Designing a nanobody against Cro

Our target is the DNA-binding transcriptional regulator Cro, from Rhizobacter sp. OV335.

Here is the target sequence: MRAMNYADILDHFGTQVAAAQALKINQSNLSDWKGRGSIPPLRQLELEALTAGKLKAGSECDKFRVPGHQAA

And here is the starting nanobody, numbered sequentially along its chain: EVQLVESGGGLVQAGGSLRLSCAASGFTLSSATTTWYRQAPGKEREWVAAILPDGQANYADSVKGRFTISRDNSKNTVYLQMNSLKPEDTAVYYCNVLRFLFGDYGVEYWGQGTQVTVSS

Backbone model:
């Protein structure tokens, strides 16, 4: 499964309330994601970190890269 | 101006140790989620470990018990201590930082990567 969806989030956390509490956001945000049919890319990355990689962020998240520098 | 600088990679024999650093400038890592990813040639990028703003650290099963992620707020740097290295740990390691500004809006930063090579 390449990108998580709303159902994957509920399966991991048990309830919408639990997911919202873990992310420290309002439940209405998750309801918006459900209605839209997609999880915002930055939230996918946060959920991947929060769930120790059990939920996987999609490849679309790679589009927001900022160049780094090598050590001086 | 925001920059992330990875360092600490190199060549090491199996069973050895390395400590990777991800140093940030232009913002504070203590308010952000920092994640290490790695990518070996011909493979997809792999999630390795993350440290959240509250200090919670999470690890992929393949590295749990061998790798430790930590943050030094006074140096604005996140470390990945890698012990008991195996040839399968060979990859370019990337630091990723998430910083939310409001709602679902924020910014994501990636470093250029640091090579880790573990010889048998």
């Amino acid at each position: 499964m390449r990108a998580m969806n709303y159902a994957d989030i509920l399966d991991h956390f048990g309830t919408q309330v639990a997911a919202a509490q873990a992310l420290k956001i309002n439940q209405s945000n998750l309801s918006d994601w459900k209605g839209r049919g997609s999880i915002p890319p930055l939230r996918q990355l946060e959920l991947e970190a929060l769930t120790a990689g059990k939920l996987k962020a999609g490849s679309e998240c790679d589009k927001f890269r900022v160049p780094g520098h090598q050590a001086a | 101006e925001v920059q992330l600088v990875e360092s600490g990679g190199g060549l090491v024999q199996a069973g050895g140790s390395l400590r990777l650093s991800c140093a940030a400038s232009g913002f504070t890592l203590s308010s952000a989620t920092t994640t290490w990813y790695r990518q070996a040639p011909g493979k997809e990028r792999e999630w390795v470990a993350a440290i959240l703003p509250d200090g919670q650290a999470n690890y992929a099963d393949s590295v749990k018990g061998r790798f430790t992620i930590s943050r030094d707020n006074s140096k604005n740097t996140v470390y990945l201590q890698m012990n008991s290295l195996k040839p399968e740990d060979t990859a370019v390691y990337y630091c990723n930082v998430l910083r939310f500004l409001f709602g679902d809006y924020g910014v994501e930063y990636w470093g250029q990567g640091t090579q880790v090579t573990v010889s048998s």

Every structure and outcome we discuss is a computed prediction, with no experimental confirmation.

We begin in the binder's CDR3 loop. Carrying D104E, the binder is about unchanged in predicted binding relative to the starting design. The aspartate hydrogen-bonds to target W33, forms a salt bridge with target R43, and lies against both, as well as P40. Glutamate, one carbon longer, trades all this for a salt bridge with target R36, while binder D54 loses its bridge to target K24. Perhaps the new pairing compensates. The starting design remains the current lead.

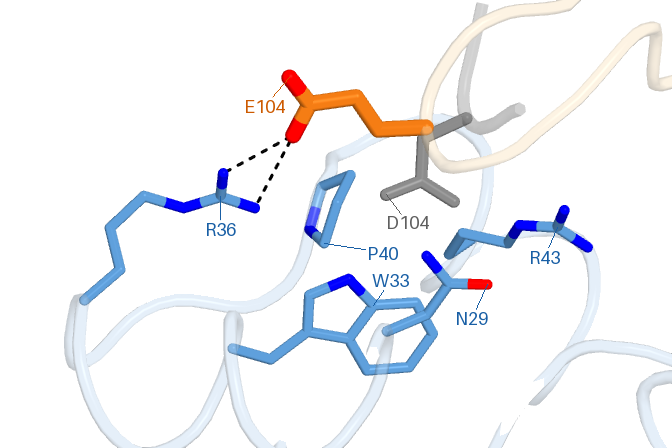
D104E near target N29, W33, R36, P40 and R43, with the old side chain gray, the new one orange and target residues blue. Dashes in these pictures mark polar contacts in a single prediction; the description keeps to bonds found in a majority of the models.

Benchmarked against the current lead, the L52F candidate ranks higher for predicted binding. In CDR2, leucine rests against target L50, whereas phenylalanine covers both A49 and L50. Binder L98 also picks up target L42, although binder A50 eases away from target A49. The broader ring probably makes better use of this nonpolar stretch of helix. We carry L52F forward.

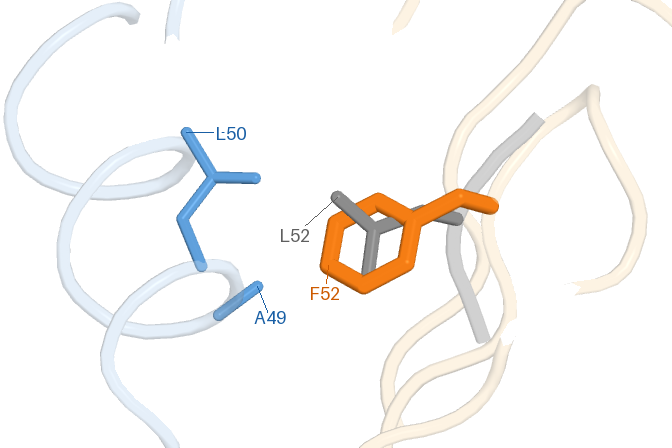
L52F beside target A49 and L50.

V107Y, in CDR3, leaves modelled binding essentially unchanged. Valine only grazes target L42, and tyrosine reaches Q70 in the target's tail. Meanwhile binder A50 regains target A49, and binder L98 loses target L42. It looks like an even exchange, and we keep valine.

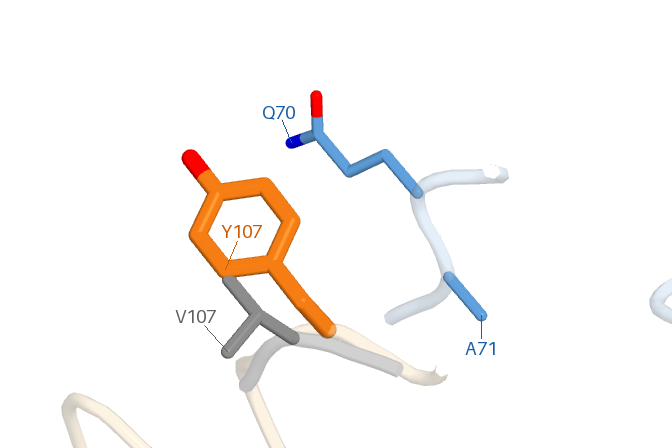
V107Y with target Q70 and A71.

With V107I at the same position, the binder is expected to attach about as firmly as the current lead. Isoleucine finds no steady partner. In the framework, binder R45 gains a hydrogen bond to the backbone of target A57 and is no longer close to the like-charged target R65, without evident benefit. Valine stays.

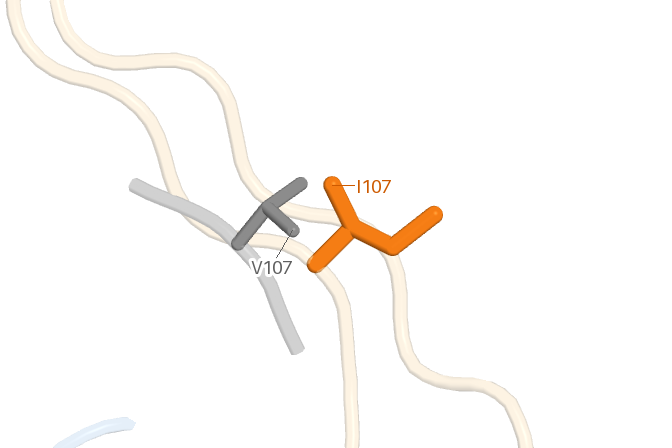
V107I, with no target residue close enough to draw.

Now we alter CDR3 with F100L, and the predicted grip stays much as it was. Leucine meets the same target residues as phenylalanine, L42, R43 and E46, which suggests that an aromatic ring is not required here. Elsewhere, binder Y94 gains a hydrogen bond to target R65, while binder D104 loses its packing against target W33 and R43. We retain phenylalanine.

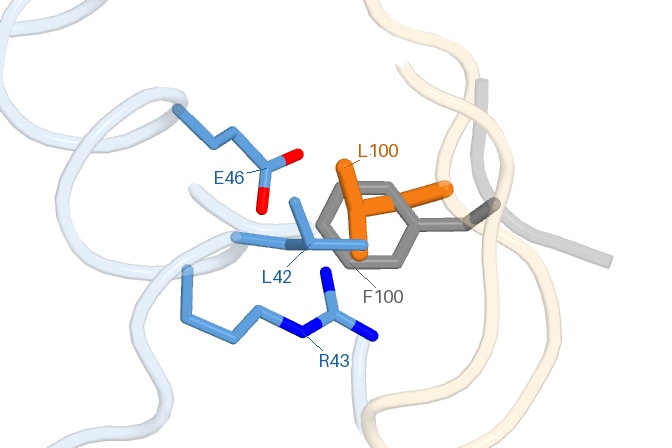
F100L against target L42, R43 and E46.

The prediction flags Y105S, also in CDR3, for a possible affinity gain. Tyrosine has no steady contact with the target, and serine merely brushes target L42, so the contacts don't explain the result. A small polar residue may suit the loop's bound shape better, but that is conjecture. Y105S joins L52F in the current lead.

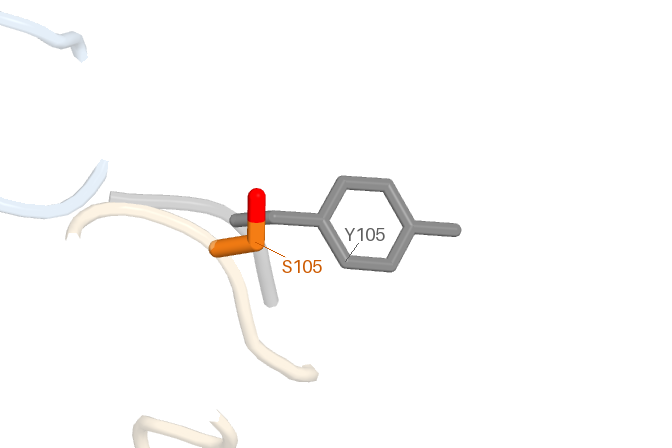
Y105S, with no target residue near enough to be shown.

Carrying T33I in CDR1, the binder is level with the current lead in computed binding. Threonine sits at the fringe of target A49, and isoleucine leans against target E46. A hydrocarbon side chain can touch the stem of a glutamate but offers nothing to its charge, which may be why the contact adds so little. We keep threonine.

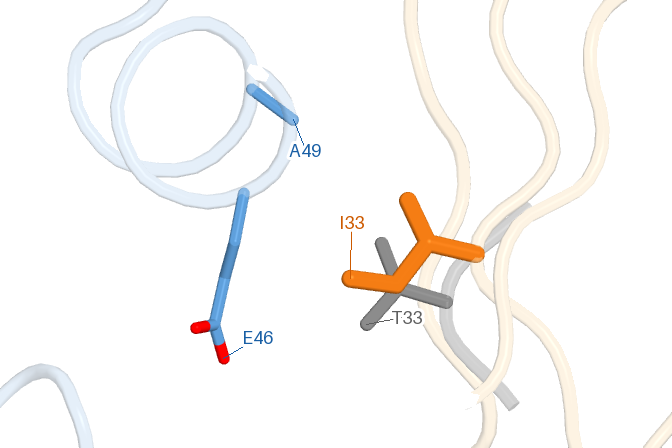
T33I near target E46 and A49.

Set against the current lead, the A50I candidate ranks far lower for predicted binding. This CDR2 alanine lightly touches target A49. With isoleucine, the binder cannot be placed on the target with confidence, so we have no new contacts to interpret. A plausible inference is that the gap admits a methyl group but not a larger, branched side chain. Alanine stays.

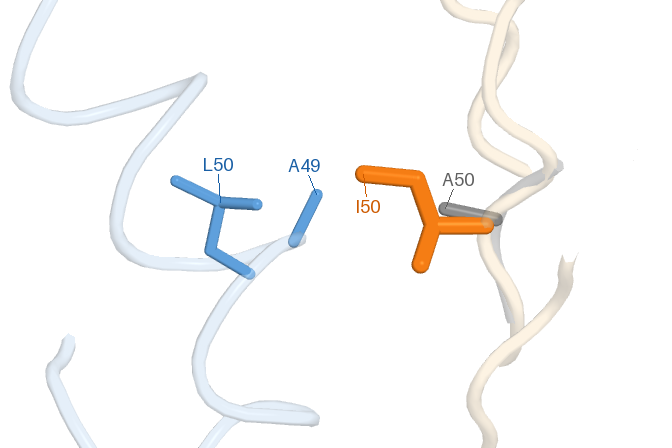
A50I laid onto the earlier design's pose, beside target A49 and L50.

E108A, in CDR3, is predicted to strengthen binding. Glutamate lies against target L42 and L45, an oily setting for a charged group. With alanine, the binder's backbone hydrogen-bonds to the backbone of target A71. Binder Q112 also meets target P67, though binder L98 loses target L42. Removing the charge, letting the target's tail settle alongside, or both could account for the gain. We add E108A to the current lead.

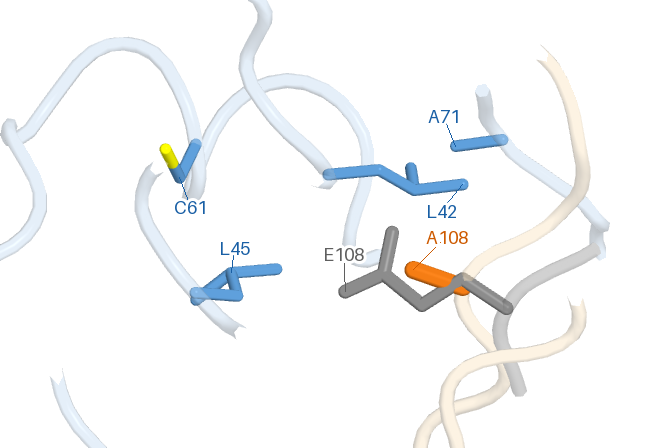
E108A among target L42, L45, C61 and A71.

With L101V in CDR3, we expect the binder to hold on with about equal firmness. Neither side chain engages the target steadily. Binder R45 adds packing against target D62, while binder Y109 and Q112 lose touch with target Q70 and P67, respectively, with no clear net effect. We keep leucine.

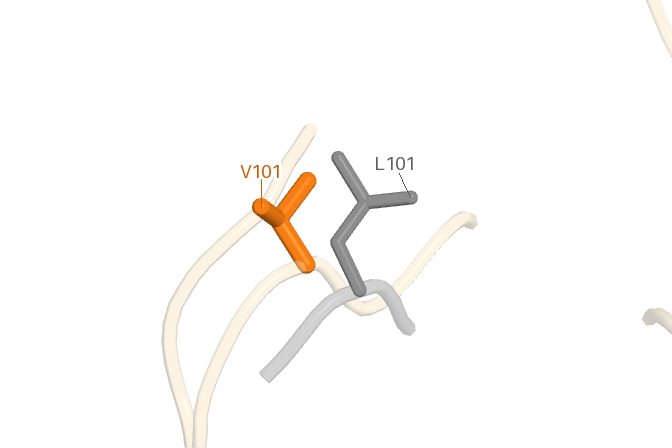
L101V, with no target residue within drawing distance.

Next we change CDR2 with A57L, and the modelled grip is much the same. Neither alanine nor leucine has a stable target contact, so the added hydrophobic surface apparently has nothing to cover. Binder Y109 loses target Q70 at little apparent cost. The mutation is not carried forward.

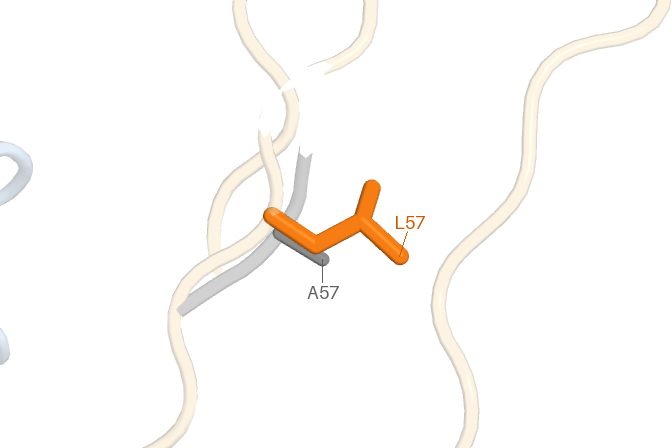
A57L, with no target residue close enough to appear.

T34S, in CDR1, is flagged as possibly neutral for predicted affinity. It removes a methyl group and preserves the hydroxyl, at a position with no steady target contact before or after. Binder Y109 and Q112 again let go of target Q70 and P67, suggesting that these tail contacts contribute little. Threonine stays.

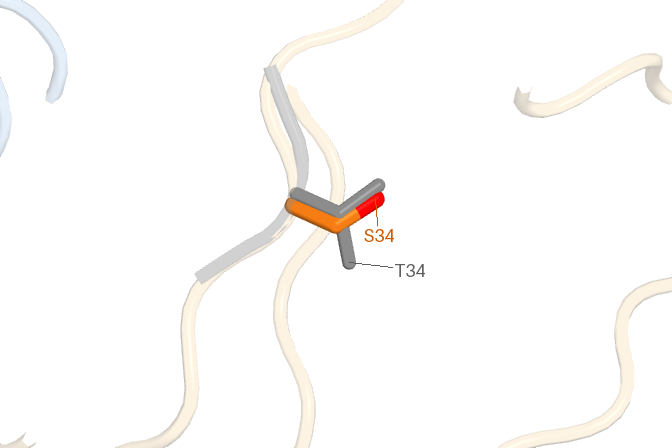
T34S, with no target residue near enough to draw.

Carrying G106A in CDR3, the binder is impaired in predicted binding relative to the current lead. Glycine skims target L42, A71 and A72. Alanine settles against L42, as do binder L98 and A108, but binder D104 loses its hydrogen bond to target W33 and its packing with W33 and P40. Glycine allows backbone shapes that alanine resists, so the loop may be distorted despite the added packing. We keep glycine.

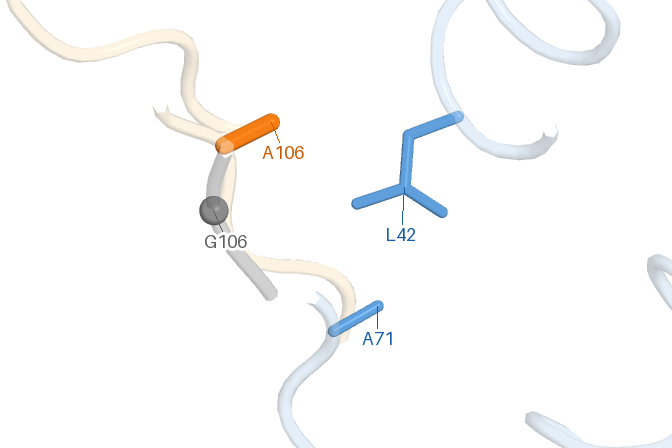
G106A beside target L42 and A71.

Compared with the current lead, the L98K candidate ranks lower for computed binding. This CDR3 leucine rests on target L45 and E46. Lysine keeps both, adds target L42 and forms a salt bridge with E46, which also gains a hydrogen bond from binder T33. But binder R45 loses its salt bridge to target D62, and binder Y37 and Q112 lose packing against target E48 and P67. The new charge pair seemingly cannot repay those losses and the cost of partly burying a lysine. Leucine stays.

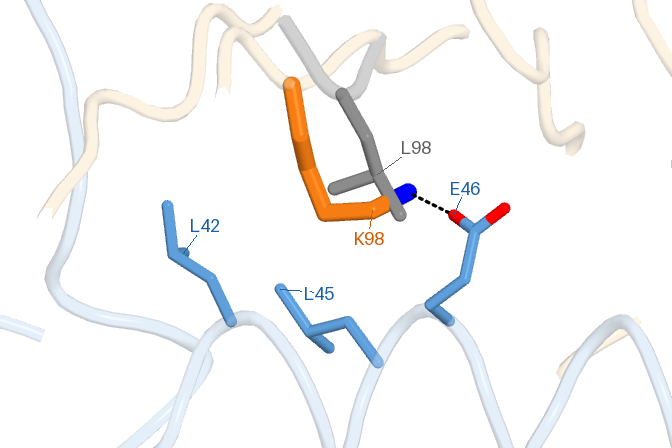
L98K against target L42, L45 and E46.

Back in CDR2, F52I weakens predicted binding. Phenylalanine spans target A49 and L50, while isoleucine reaches only L50, just as the original leucine did. Binder Q112 also loses target P67. Both aliphatic residues fare worse than the ring, supporting the idea that breadth matters on this patch. We retain phenylalanine.

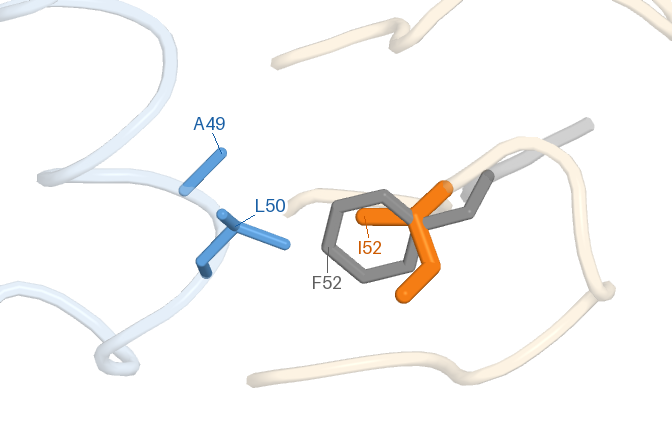
F52I beside target A49 and L50.

With T33E in CDR1, the binder is expected to attach far less firmly. In place of threonine's light touch on target A49, we have a negative charge close to target E46. Isoleucine was tolerated here, so repulsion between the acids is a likelier cause than the loss of threonine's hydroxyl. The current lead stands.

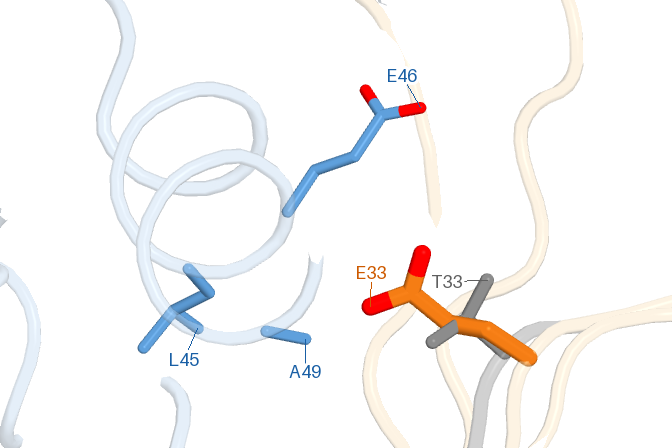
T33E near target L45, E46 and A49.

We alter CDR1 with T35W, and the computed grip loosens greatly. Threonine scarcely reaches target A49, whereas tryptophan presses against E46 and A49. Binder R45 and W110 find new hydrogen bonds to the target backbone at R65 and V66, but binder Y37 loses its hydrogen bond and packing with target E48, and binder R45 loses its bridge to target D62. The bulky ring may wedge the framework out of position. We keep threonine.

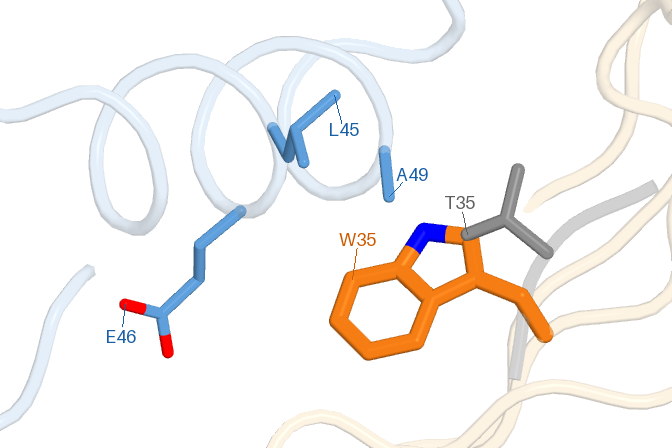
T35W with target L45, E46 and A49.

For F100M in CDR3, the prediction points to little or no change in affinity. Methionine keeps phenylalanine's contacts with target L42 and R43 but gives up E46, while binder L98 gains target L42. Taken with the leucine candidate, this suggests that several sizeable hydrophobic side chains can serve here. Phenylalanine stays.

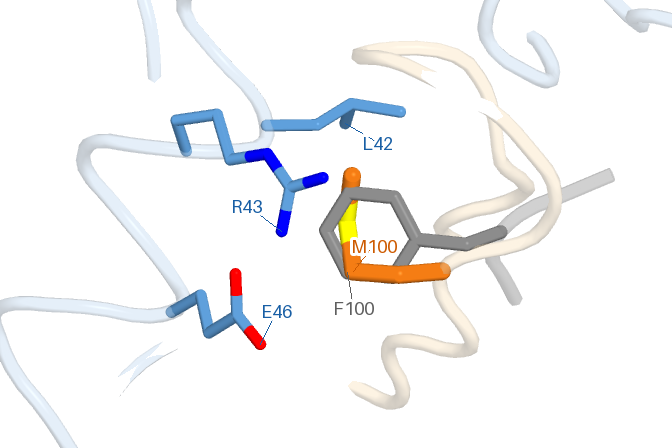
F100M near target L42, R43 and E46.

Carrying D104W in CDR3, the binder falls below the current lead in predicted binding. In that lead, aspartate hydrogen-bonds to target N29 and W33, nestles against P40 and pairs with R43. Tryptophan only glances off R43. Binder L98 gains target L42, while binder Y109 and Q112 lose their tail contacts. Since glutamate was tolerated with a different arginine partner, the likely preference is for an acid in this basic region. We keep aspartate.

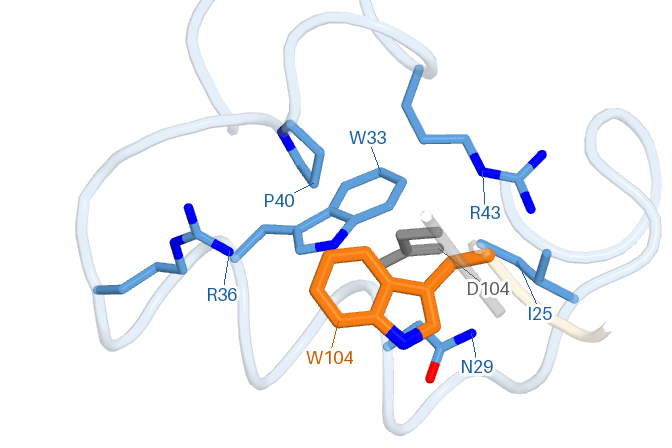
D104W among target I25, N29, W33, R36, P40 and R43.

The best design overall combines L52F, Y105S and E108A. It ranks far above the start for predicted binding, and its interface is modelled with confidence.

Here is its sequence: EVQLVESGGGLVQAGGSLRLSCAASGFTLSSATTTWYRQAPGKEREWVAAIFPDGQANYADSVKGRFTISRDNSKNTVYLQMNSLKPEDTAVYYCNVLRFLFGDSGVAYWGQGTQVTVSS

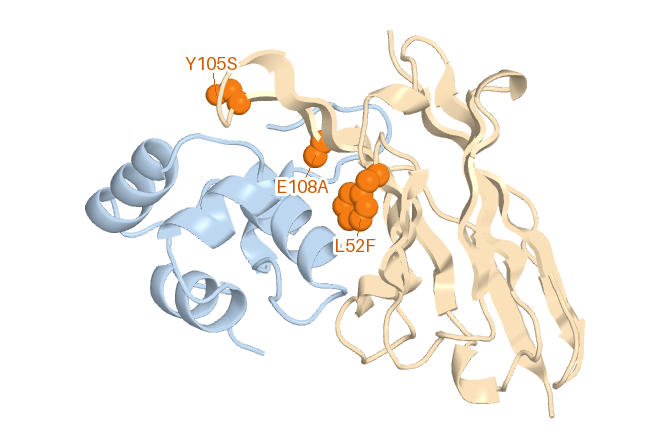
The whole final complex, with the target pale blue, the binder pale orange, and the side chains from L52F, Y105S and E108A as orange spheres.

So what does this target want from a binder? The predictions favor nonpolar cover along its helical surface from L42 to L50: an aromatic ring at binder position 52, leucine over lysine at 98, and phenylalanine, leucine or methionine at 100. Around that surface they favor an acid at binder position 104, near the target's arginines. In the same loop they prefer glycine at 106, alanine over glutamate at 108, and serine over tyrosine at 105, the last for reasons the contacts leave open.

The modelled interface also includes binder Y37 bonding to target E48, binder W47 lying across target E48, A49, A52 and G53, and binder N58 bonding to the target backbone, with salt bridges from binder R45 and D61 to target D62 and K54. None of these was mutated, so their importance is inferred from contacts.

The predictions disfavor bulk at binder positions 35 and 50, a negative charge at 33 facing target E46, and tryptophan at 104, and they show no benefit from the mutations tried at binder positions 34, 57, 101 and 107. They favor fuller coverage of the target's helix where there is room for it, with the surrounding hydrogen bonds and salt bridges left in place.